A binder for this site on the head decoration protein from Rhodospirillales has to fit a surface built of both strands and loops. Aromatic and aliphatic side chains lie there beside charged groups and exposed backbone, so the chemical problem is to cover the nonpolar parts without stranding polar groups away from water or a partner. All structures and binding changes described here are computational predictions, not experimental observations.

Target sequence: MLDVQTYDPNELFTGSFPRHTQPMTIAAGQTLAALSVLGRETDTGALKLSDAGAADGSETPVAILLAATDTTGGAAQAPVYLAGCFNPELLVFGPGHDAATVKAAFLGTPMFLRAPL

Starting design, a 68-residue minibinder: SDEYEQMSEQQLMSPIVAVHERIVARNRAAGYSEAIPERMNAIFERIEENPDEMVQGLIELERILAEL

This is the structural model for those sequences.
Amino acid sequence: MLDVQTYDPNELFTGSFPRHTQPMTIAAGQTLAALSVLGRETDTGALKLSDAGAADGSETPVAILLAATDTTGGAAQAPVYLAGCFNPELLVFGPGHDAATVKAAFLGTPMFLRAPL
Amino acid sequence: SDEYEQMSEQQLMSPIVAVHERIVARNRAAGYSEAIPERMNAIFERIEENPDEMVQGLIELERILAEL
Repeated sequence: MLDVQTYDPNELFTGSFPRHTQPMTIAAGQTLAALSVLGRETDTGALKLSDAGAADGSETPVAILLAATDTTGGAAQAPVYLAGCFNPELLVFGPGHDAATVKAAFLGTPMFLRAPL
Repeated sequence: SDEYEQMSEQQLMSPIVAVHERIVARNRAAGYSEAIPERMNAIFERIEENPDEMVQGLIELERILAEL
């Protein structure tokens, strides 16, 4: 019998590191797809799409959004991943980010990126 | 700690994430040392390779926090 953990290119979780989710505040004014890579504003702690060109702390990726979230009507709580091992091919990157930059930013954190294989 | 030894992997993730967040905040407040993320990276990579290391990893993270 083959191991059901073999190759699946559509699998979001690509390693054994336990995933952890918790609700966090998403900054107002965001229109975010599921699996958006988020950074945290230093001053508020709120999360937004991580833009590598930002200067408010959110330029550094720290979390991955579980489900599509729209905060154009104001900041709101949404569940995010703060730990786990993820397929970078399924993530939604903000400006200036890709699998390599996000993997580098996750060094020293319980967030891992591993391609399916 | 004996308490951590009785927790499942999923249960251990909450304190691991919490202590990581506190270390990050204290490192920033203390004038930021690049050695702290390097130490945490070694711990998390060890856990990623072998989840049986989660309890020891959490203990080591708590030690880093106590140093800051």

The binder meets the target mainly through its second and third helices. Each mutant is made from and compared with the reference, the best design up to that point, which is initially the starting design.

## Mutant 1: E21K

With E21K, predicted binding is weaker. Binder Glu21, on helix 2, forms a salt bridge with target Arg40, whereas lysine only grazes target Gln22 and Leu82. Binder Gln10 also loses its hydrogen bond to the backbone of target Arg19. These lost polar contacts probably outweigh a new contact between binder Pro51 and target Ser16.

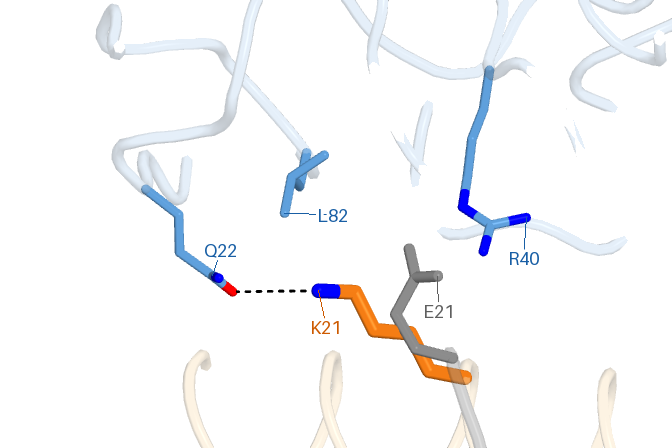
E21K near target Gln22, Arg40 and Leu82, with the old side chain gray, the new one orange and target residues blue. Only one of the repeated predictions is pictured each time, with dashes for its possible hydrogen bonds; the text goes by what most predictions agree on, which may be fewer bonds.

## Mutant 2: P37Y

P37Y gives a large predicted loss. Binder Pro37, on helix 3, makes only glancing contact with target Gly108, and the much bigger tyrosine does the same. The contacts do not explain the result.

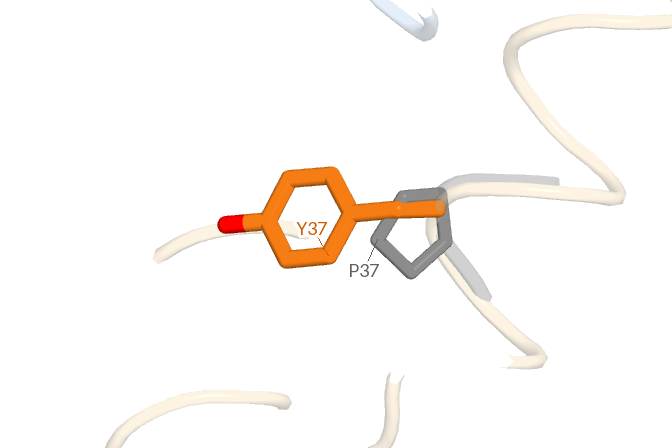
P37Y, with no target residue close enough to be drawn.

## Mutant 3: M13A and F44S

Combining M13A with F44S makes predicted binding much weaker. In the reference, binder Met13 on helix 2 rests against target Phe17, Pro18 and His20, while binder Phe44 on helix 3 covers target Gly108, Thr109, Pro110 and Phe112. The mutant cannot be placed reliably on the target. Both edits remove nonpolar bulk, a likely cause, but their shares cannot be separated.

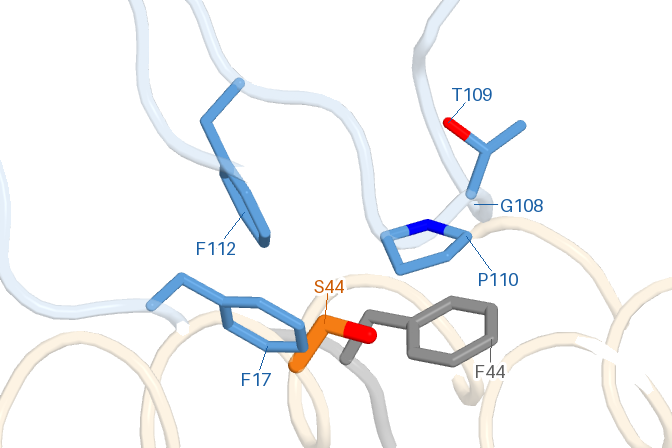
F44S beside target Phe17, Gly108, Thr109, Pro110 and Phe112.

## Mutant 4: H20R

A large predicted loss follows H20R. Binder His20, on helix 2, lies against target Thr109 and Pro110, and arginine retains only the threonine contact. A compact ring may suit this loop better than a long, flexible, positively charged side chain.

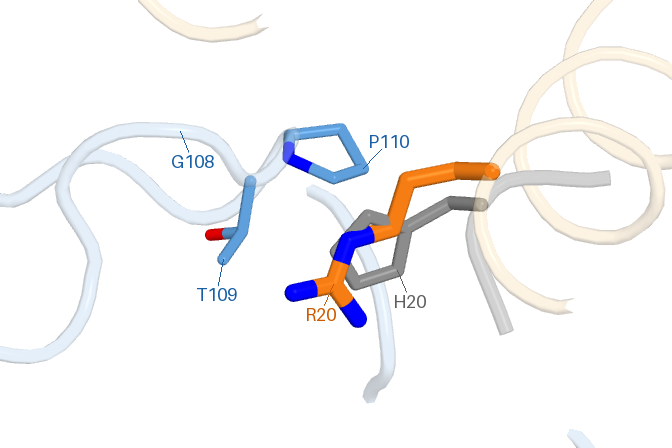
H20R next to target Gly108, Thr109 and Pro110.

## Mutant 5: E21K and F44Y

Predicted binding is far weaker when E21K is paired with F44Y. No dependable bound arrangement emerges to replace the one in which binder Glu21 pairs with target Arg40 and binder Phe44 covers the loop. E21K alone does less harm, which implicates the tyrosine. Its added hydroxyl may lack room or a hydrogen-bond partner.

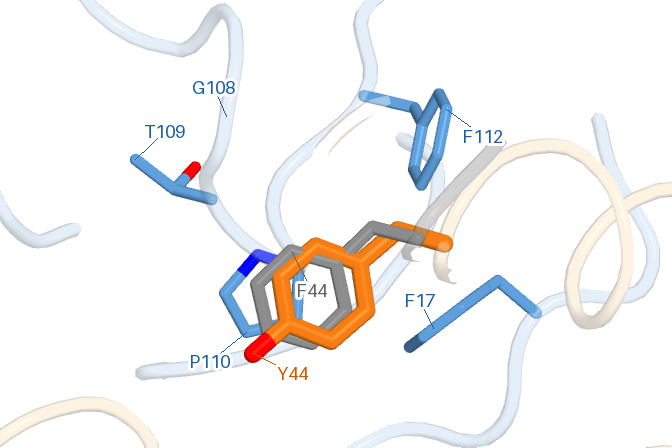
F44Y among target Phe17, Gly108, Thr109, Pro110 and Phe112.

## Mutant 6: F44I

F44I on its own produces a large predicted loss. The fit of binder Phe44 against target Gly108, Thr109, Pro110 and Phe112 gives way to an uncertain binding mode. Isoleucine is also hydrophobic, so nonpolar character is apparently not enough. Its short, branched shape probably cannot cover the same surface as a flat ring.

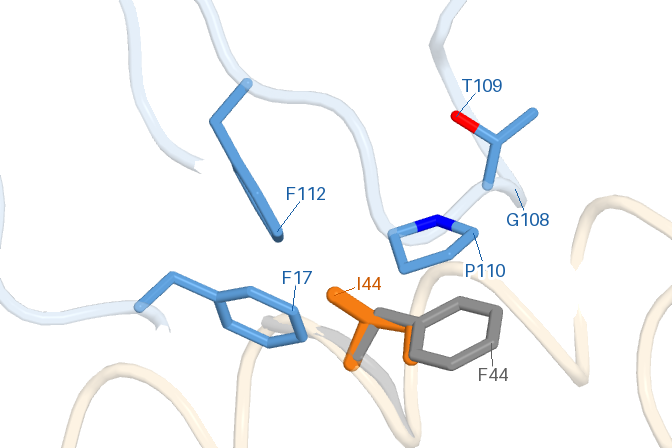
F44I laid onto the earlier design's pose, with target Phe17, Gly108, Thr109, Pro110 and Phe112.

## Mutant 7: E45D and E48M

With E45D and E48M, both on helix 3, predicted binding is much weaker. Binder Glu45 only brushes target Phe112. Binder Glu48 does more: it lies against target Phe17 and Phe112, forms a salt bridge with Arg114 and makes a backbone hydrogen bond to Ser16. The mutant's position on the target is unresolved. Losing the charge at 48 is a plausible cause, although neither edit is isolated.

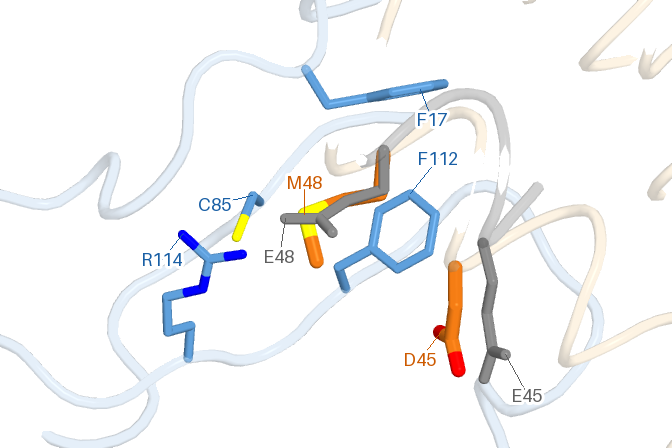
E48M and E45D near target Phe17, Cys85, Phe112 and Arg114.

## Mutant 8: V17D and F44I

The pair V17D and F44I brings a large predicted loss. Binder Val17, on helix 2, sits against target His20 and Leu82 in the reference, but the mutant has no trustworthy placement. Burying aspartate beside a leucine would be expected to cost energy. However, F44I alone already gives this outcome, so little can be concluded about position 17.

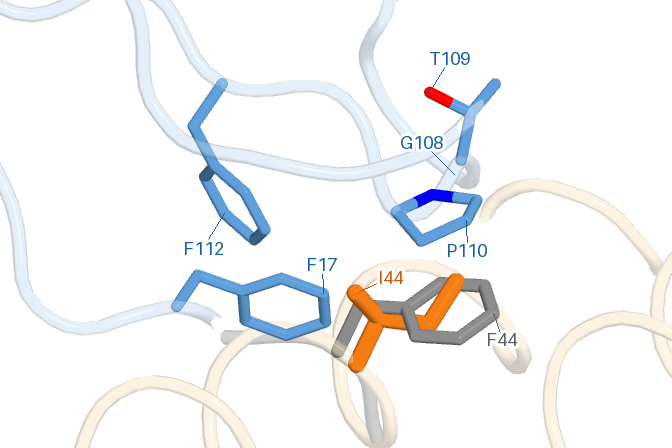
F44I superimposed on the earlier design's pose, beside target Phe17, Gly108, Thr109, Pro110 and Phe112.

## Mutant 9: P37Y and E45Y

For P37Y with E45Y, predicted binding is weaker. Binder Tyr37 now rests on target Leu107 and Gly108 and hydrogen-bonds to the Leu107 backbone, while binder Tyr45, like the glutamate, hardly reaches target Phe112. Elsewhere, binder Met13 loses contact with target His20, and binder Phe44 with target Phe112. The new contacts at the edge may come at the expense of more central packing.

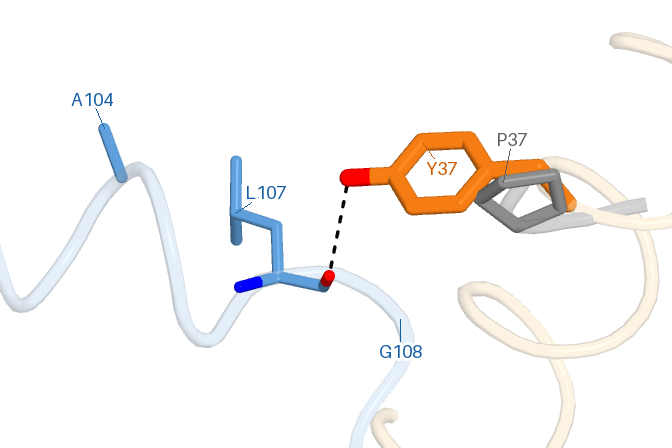
P37Y alongside target Ala104, Leu107 and Gly108.

## Mutant 10: E21Y

E21Y results in a predicted loss. The tyrosine lies against target Leu82 but gives up the salt bridge to target Arg40, and binder Gln10 again loses its hydrogen bond to the target Arg19 backbone. Lysine and tyrosine thus forfeit the same polar contacts, and the added packing appears not to compensate.

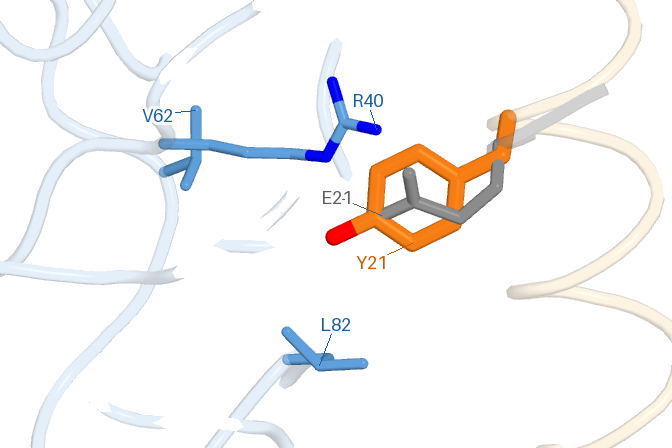
E21Y near target Arg40, Val62 and Leu82.

## Mutant 11: S14H and F44I

S14H together with F44I leaves predicted binding far weaker. Binder Ser14, on helix 2, only skims target His20 in the reference, and no reliable complex is obtained for the mutant. Removing the ring at 44 is enough to account for this, and histidine at 14 does not rescue it.

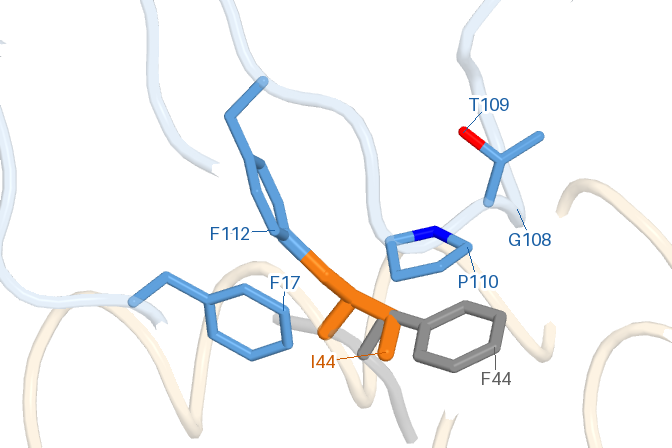
F44I with target Phe17, Gly108, Thr109, Pro110 and Phe112.

## Mutant 12: E48D

With E48D, predicted binding is stronger. Binder Asp48 keeps the salt bridge to target Arg114 and the packing against Phe17 and Phe112, although the backbone hydrogen bond to Ser16 disappears. The contacts alone do not explain the gain. One possibility is that the shorter side chain holds the same charge in place while giving up less flexibility. E48D is carried forward into the new reference.

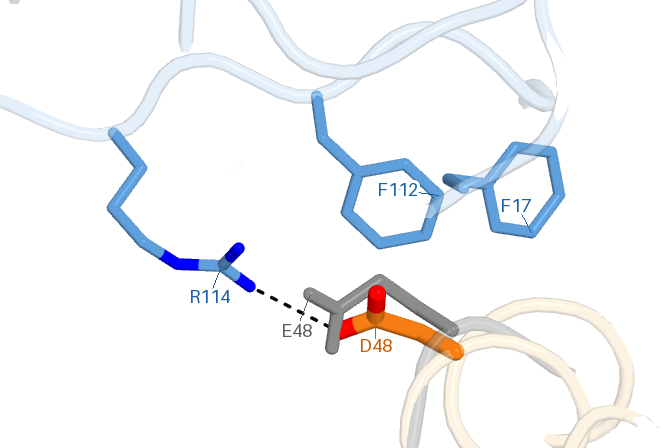
E48D beside target Phe17, Phe112 and Arg114.

## Mutant 13: F44M and M54W

A large predicted loss accompanies F44M and M54W. In the reference, binder Phe44 covers the target loop and binder Met54, on helix 4, touches target Pro18. How the mutant would sit is unclear. Flexible methionine may be a poor substitute for a rigid ring, but the bulky tryptophan could also contribute.

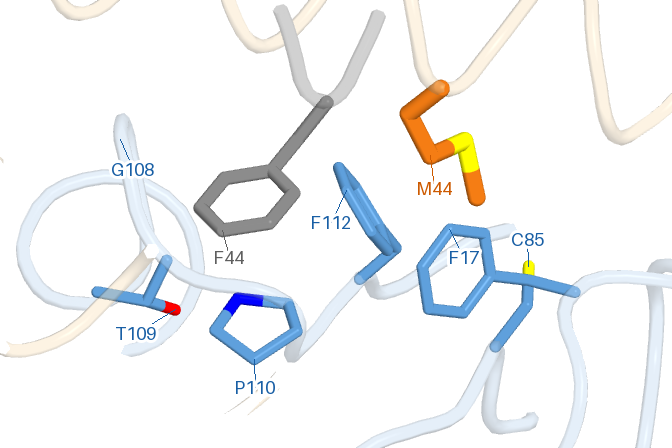
F44M amid target Phe17, Cys85, Gly108, Thr109, Pro110 and Phe112.

## Mutant 14: M13L and S14T

Predicted binding is much weaker with M13L and S14T. Binder Leu13 still meets target Pro18 and His20 but no longer Phe17, and binder Thr14 remains as marginal to target His20 as the serine. Binder His20 loses a hydrogen bond that it makes to the target Gly108 backbone in the current reference. Binder Glu21 regains its salt bridge with target Arg40, which this reference lacks, without offsetting the loss. Methionine's longer reach may matter, though either edit could be responsible.

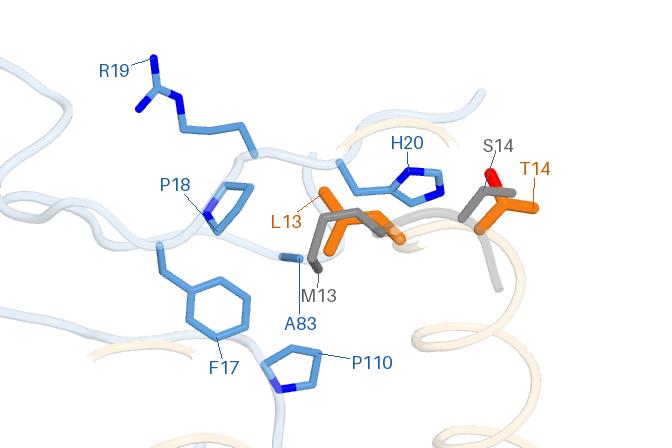
M13L and S14T near target Phe17, Pro18, Arg19, His20, Ala83 and Pro110.

## Mutant 15: P15L and P37V

P15L and P37V together yield a predicted gain. Neither proline nor leucine at binder position 15, on helix 2, holds a lasting contact with the target. Binder Val37 grazes target Leu107 as well as the Gly108 that proline brushes, and binder Glu9 comes to rest on target Pro18. Replacing prolines restores backbone amide hydrogens and may let the helices settle more favorably. That would not be a general rule, since tyrosine at 37 gives predicted losses, and neither edit can be credited alone. Both are carried forward into the reference.

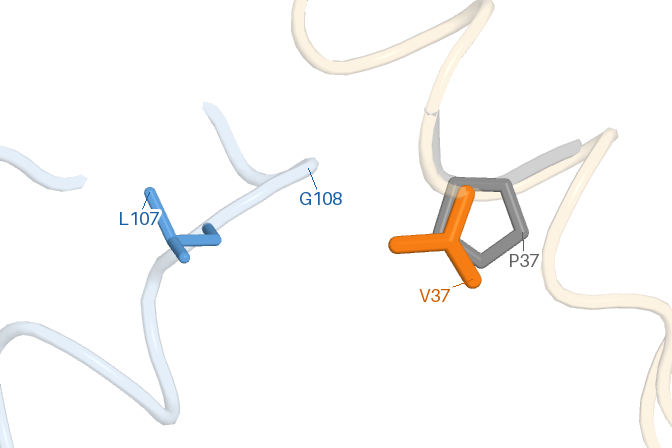
P37V next to target Leu107 and Gly108.

## Mutant 16: M54N

M54N leaves predicted binding essentially unchanged. Binder Met54 lies against target Pro18, whereas asparagine makes no persistent contact. Binder Ile47 now touches Pro18 and may make up the difference. The edit is not retained.

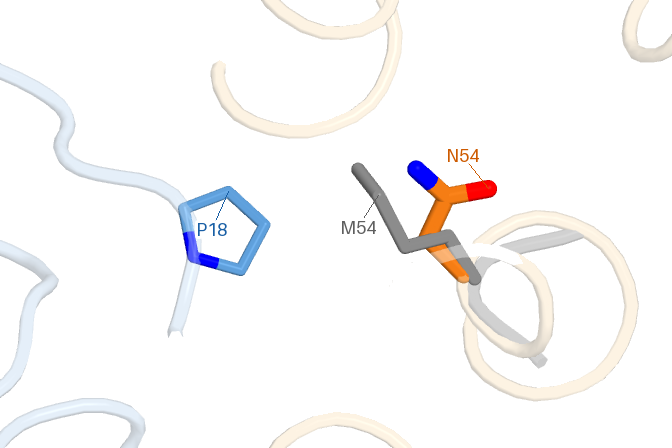
M54N near target Pro18.

## Mutant 17: H20S and F44M

H20S combined with F44M causes a large predicted loss. In the reference, binder His20 hydrogen-bonds to the target Gly108 backbone and lies on Thr109 and Pro110. Binder Phe44 covers the same stretch along with target Phe17 and Phe112. With both rings gone, the mutant has no well-defined position, probably because this loop loses much of its cover. The individual effects remain unknown.

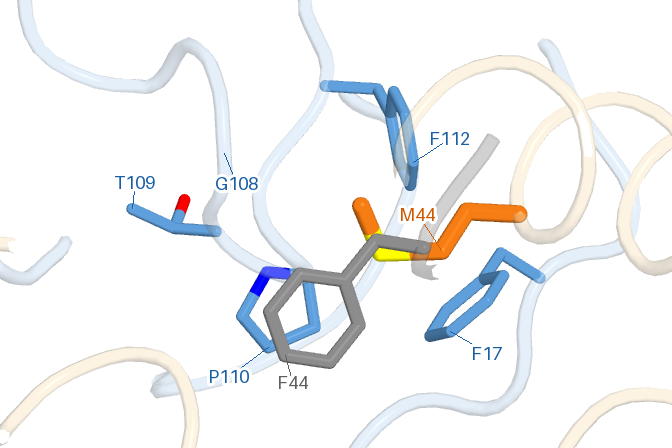
F44M facing target Phe17, Gly108, Thr109, Pro110 and Phe112.

## What the target wants from a binder

The best design overall is mutant 15, which carries P15L, P37V and E48D. Its predicted binding is much stronger than that of the starting design, and its interface is modelled with confidence.

Final sequence: SDEYEQMSEQQLMSLIVAVHERIVARNRAAGYSEAIVERMNAIFERIDENPDEMVQGLIELERILAEL

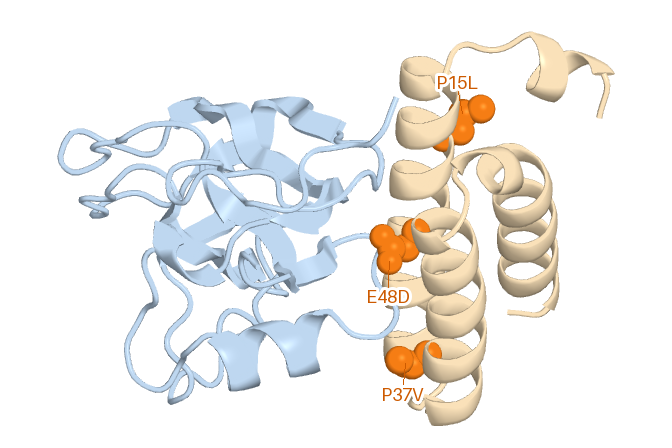
The whole final complex, with the target pale blue, the binder pale orange and side chains that differ from the start as orange spheres.

The predictions favor a binder that covers the target's Gly108 to Pro110 loop and the neighboring Phe17 and Phe112. Phenylalanine at binder position 44 is central: isoleucine alone gives a large predicted loss, as does every combination containing serine, tyrosine or methionine there. Histidine is preferred to arginine at binder position 20, where it supplies both ring packing and a hydrogen bond to the Gly108 backbone. Binder Met40 and Asn41 also meet Gly108, the asparagine through a hydrogen bond, but neither is varied.

Opposite target Arg114, the predictions favor an acid at position 48, with aspartate ahead of glutamate. Binder Met13 and Ile47 cover target Phe17, and binder Val17 meets target His20 and Leu82. Keeping these nonpolar is reasonable, although none is tested alone. Binder Glu9, Met13, Pro51 and Met54 surround target Pro18, and position 54 tolerates asparagine.

Away from the center, the predictions favor Leu15 and Val37 as a pair. They disfavor tyrosine at 37, and lysine or tyrosine in place of Glu21, even though that residue's salt bridge is absent from the final model. Above all, they argue against trading away the close fit of binder Phe44, His20 and Asp48 for added contacts at the edge.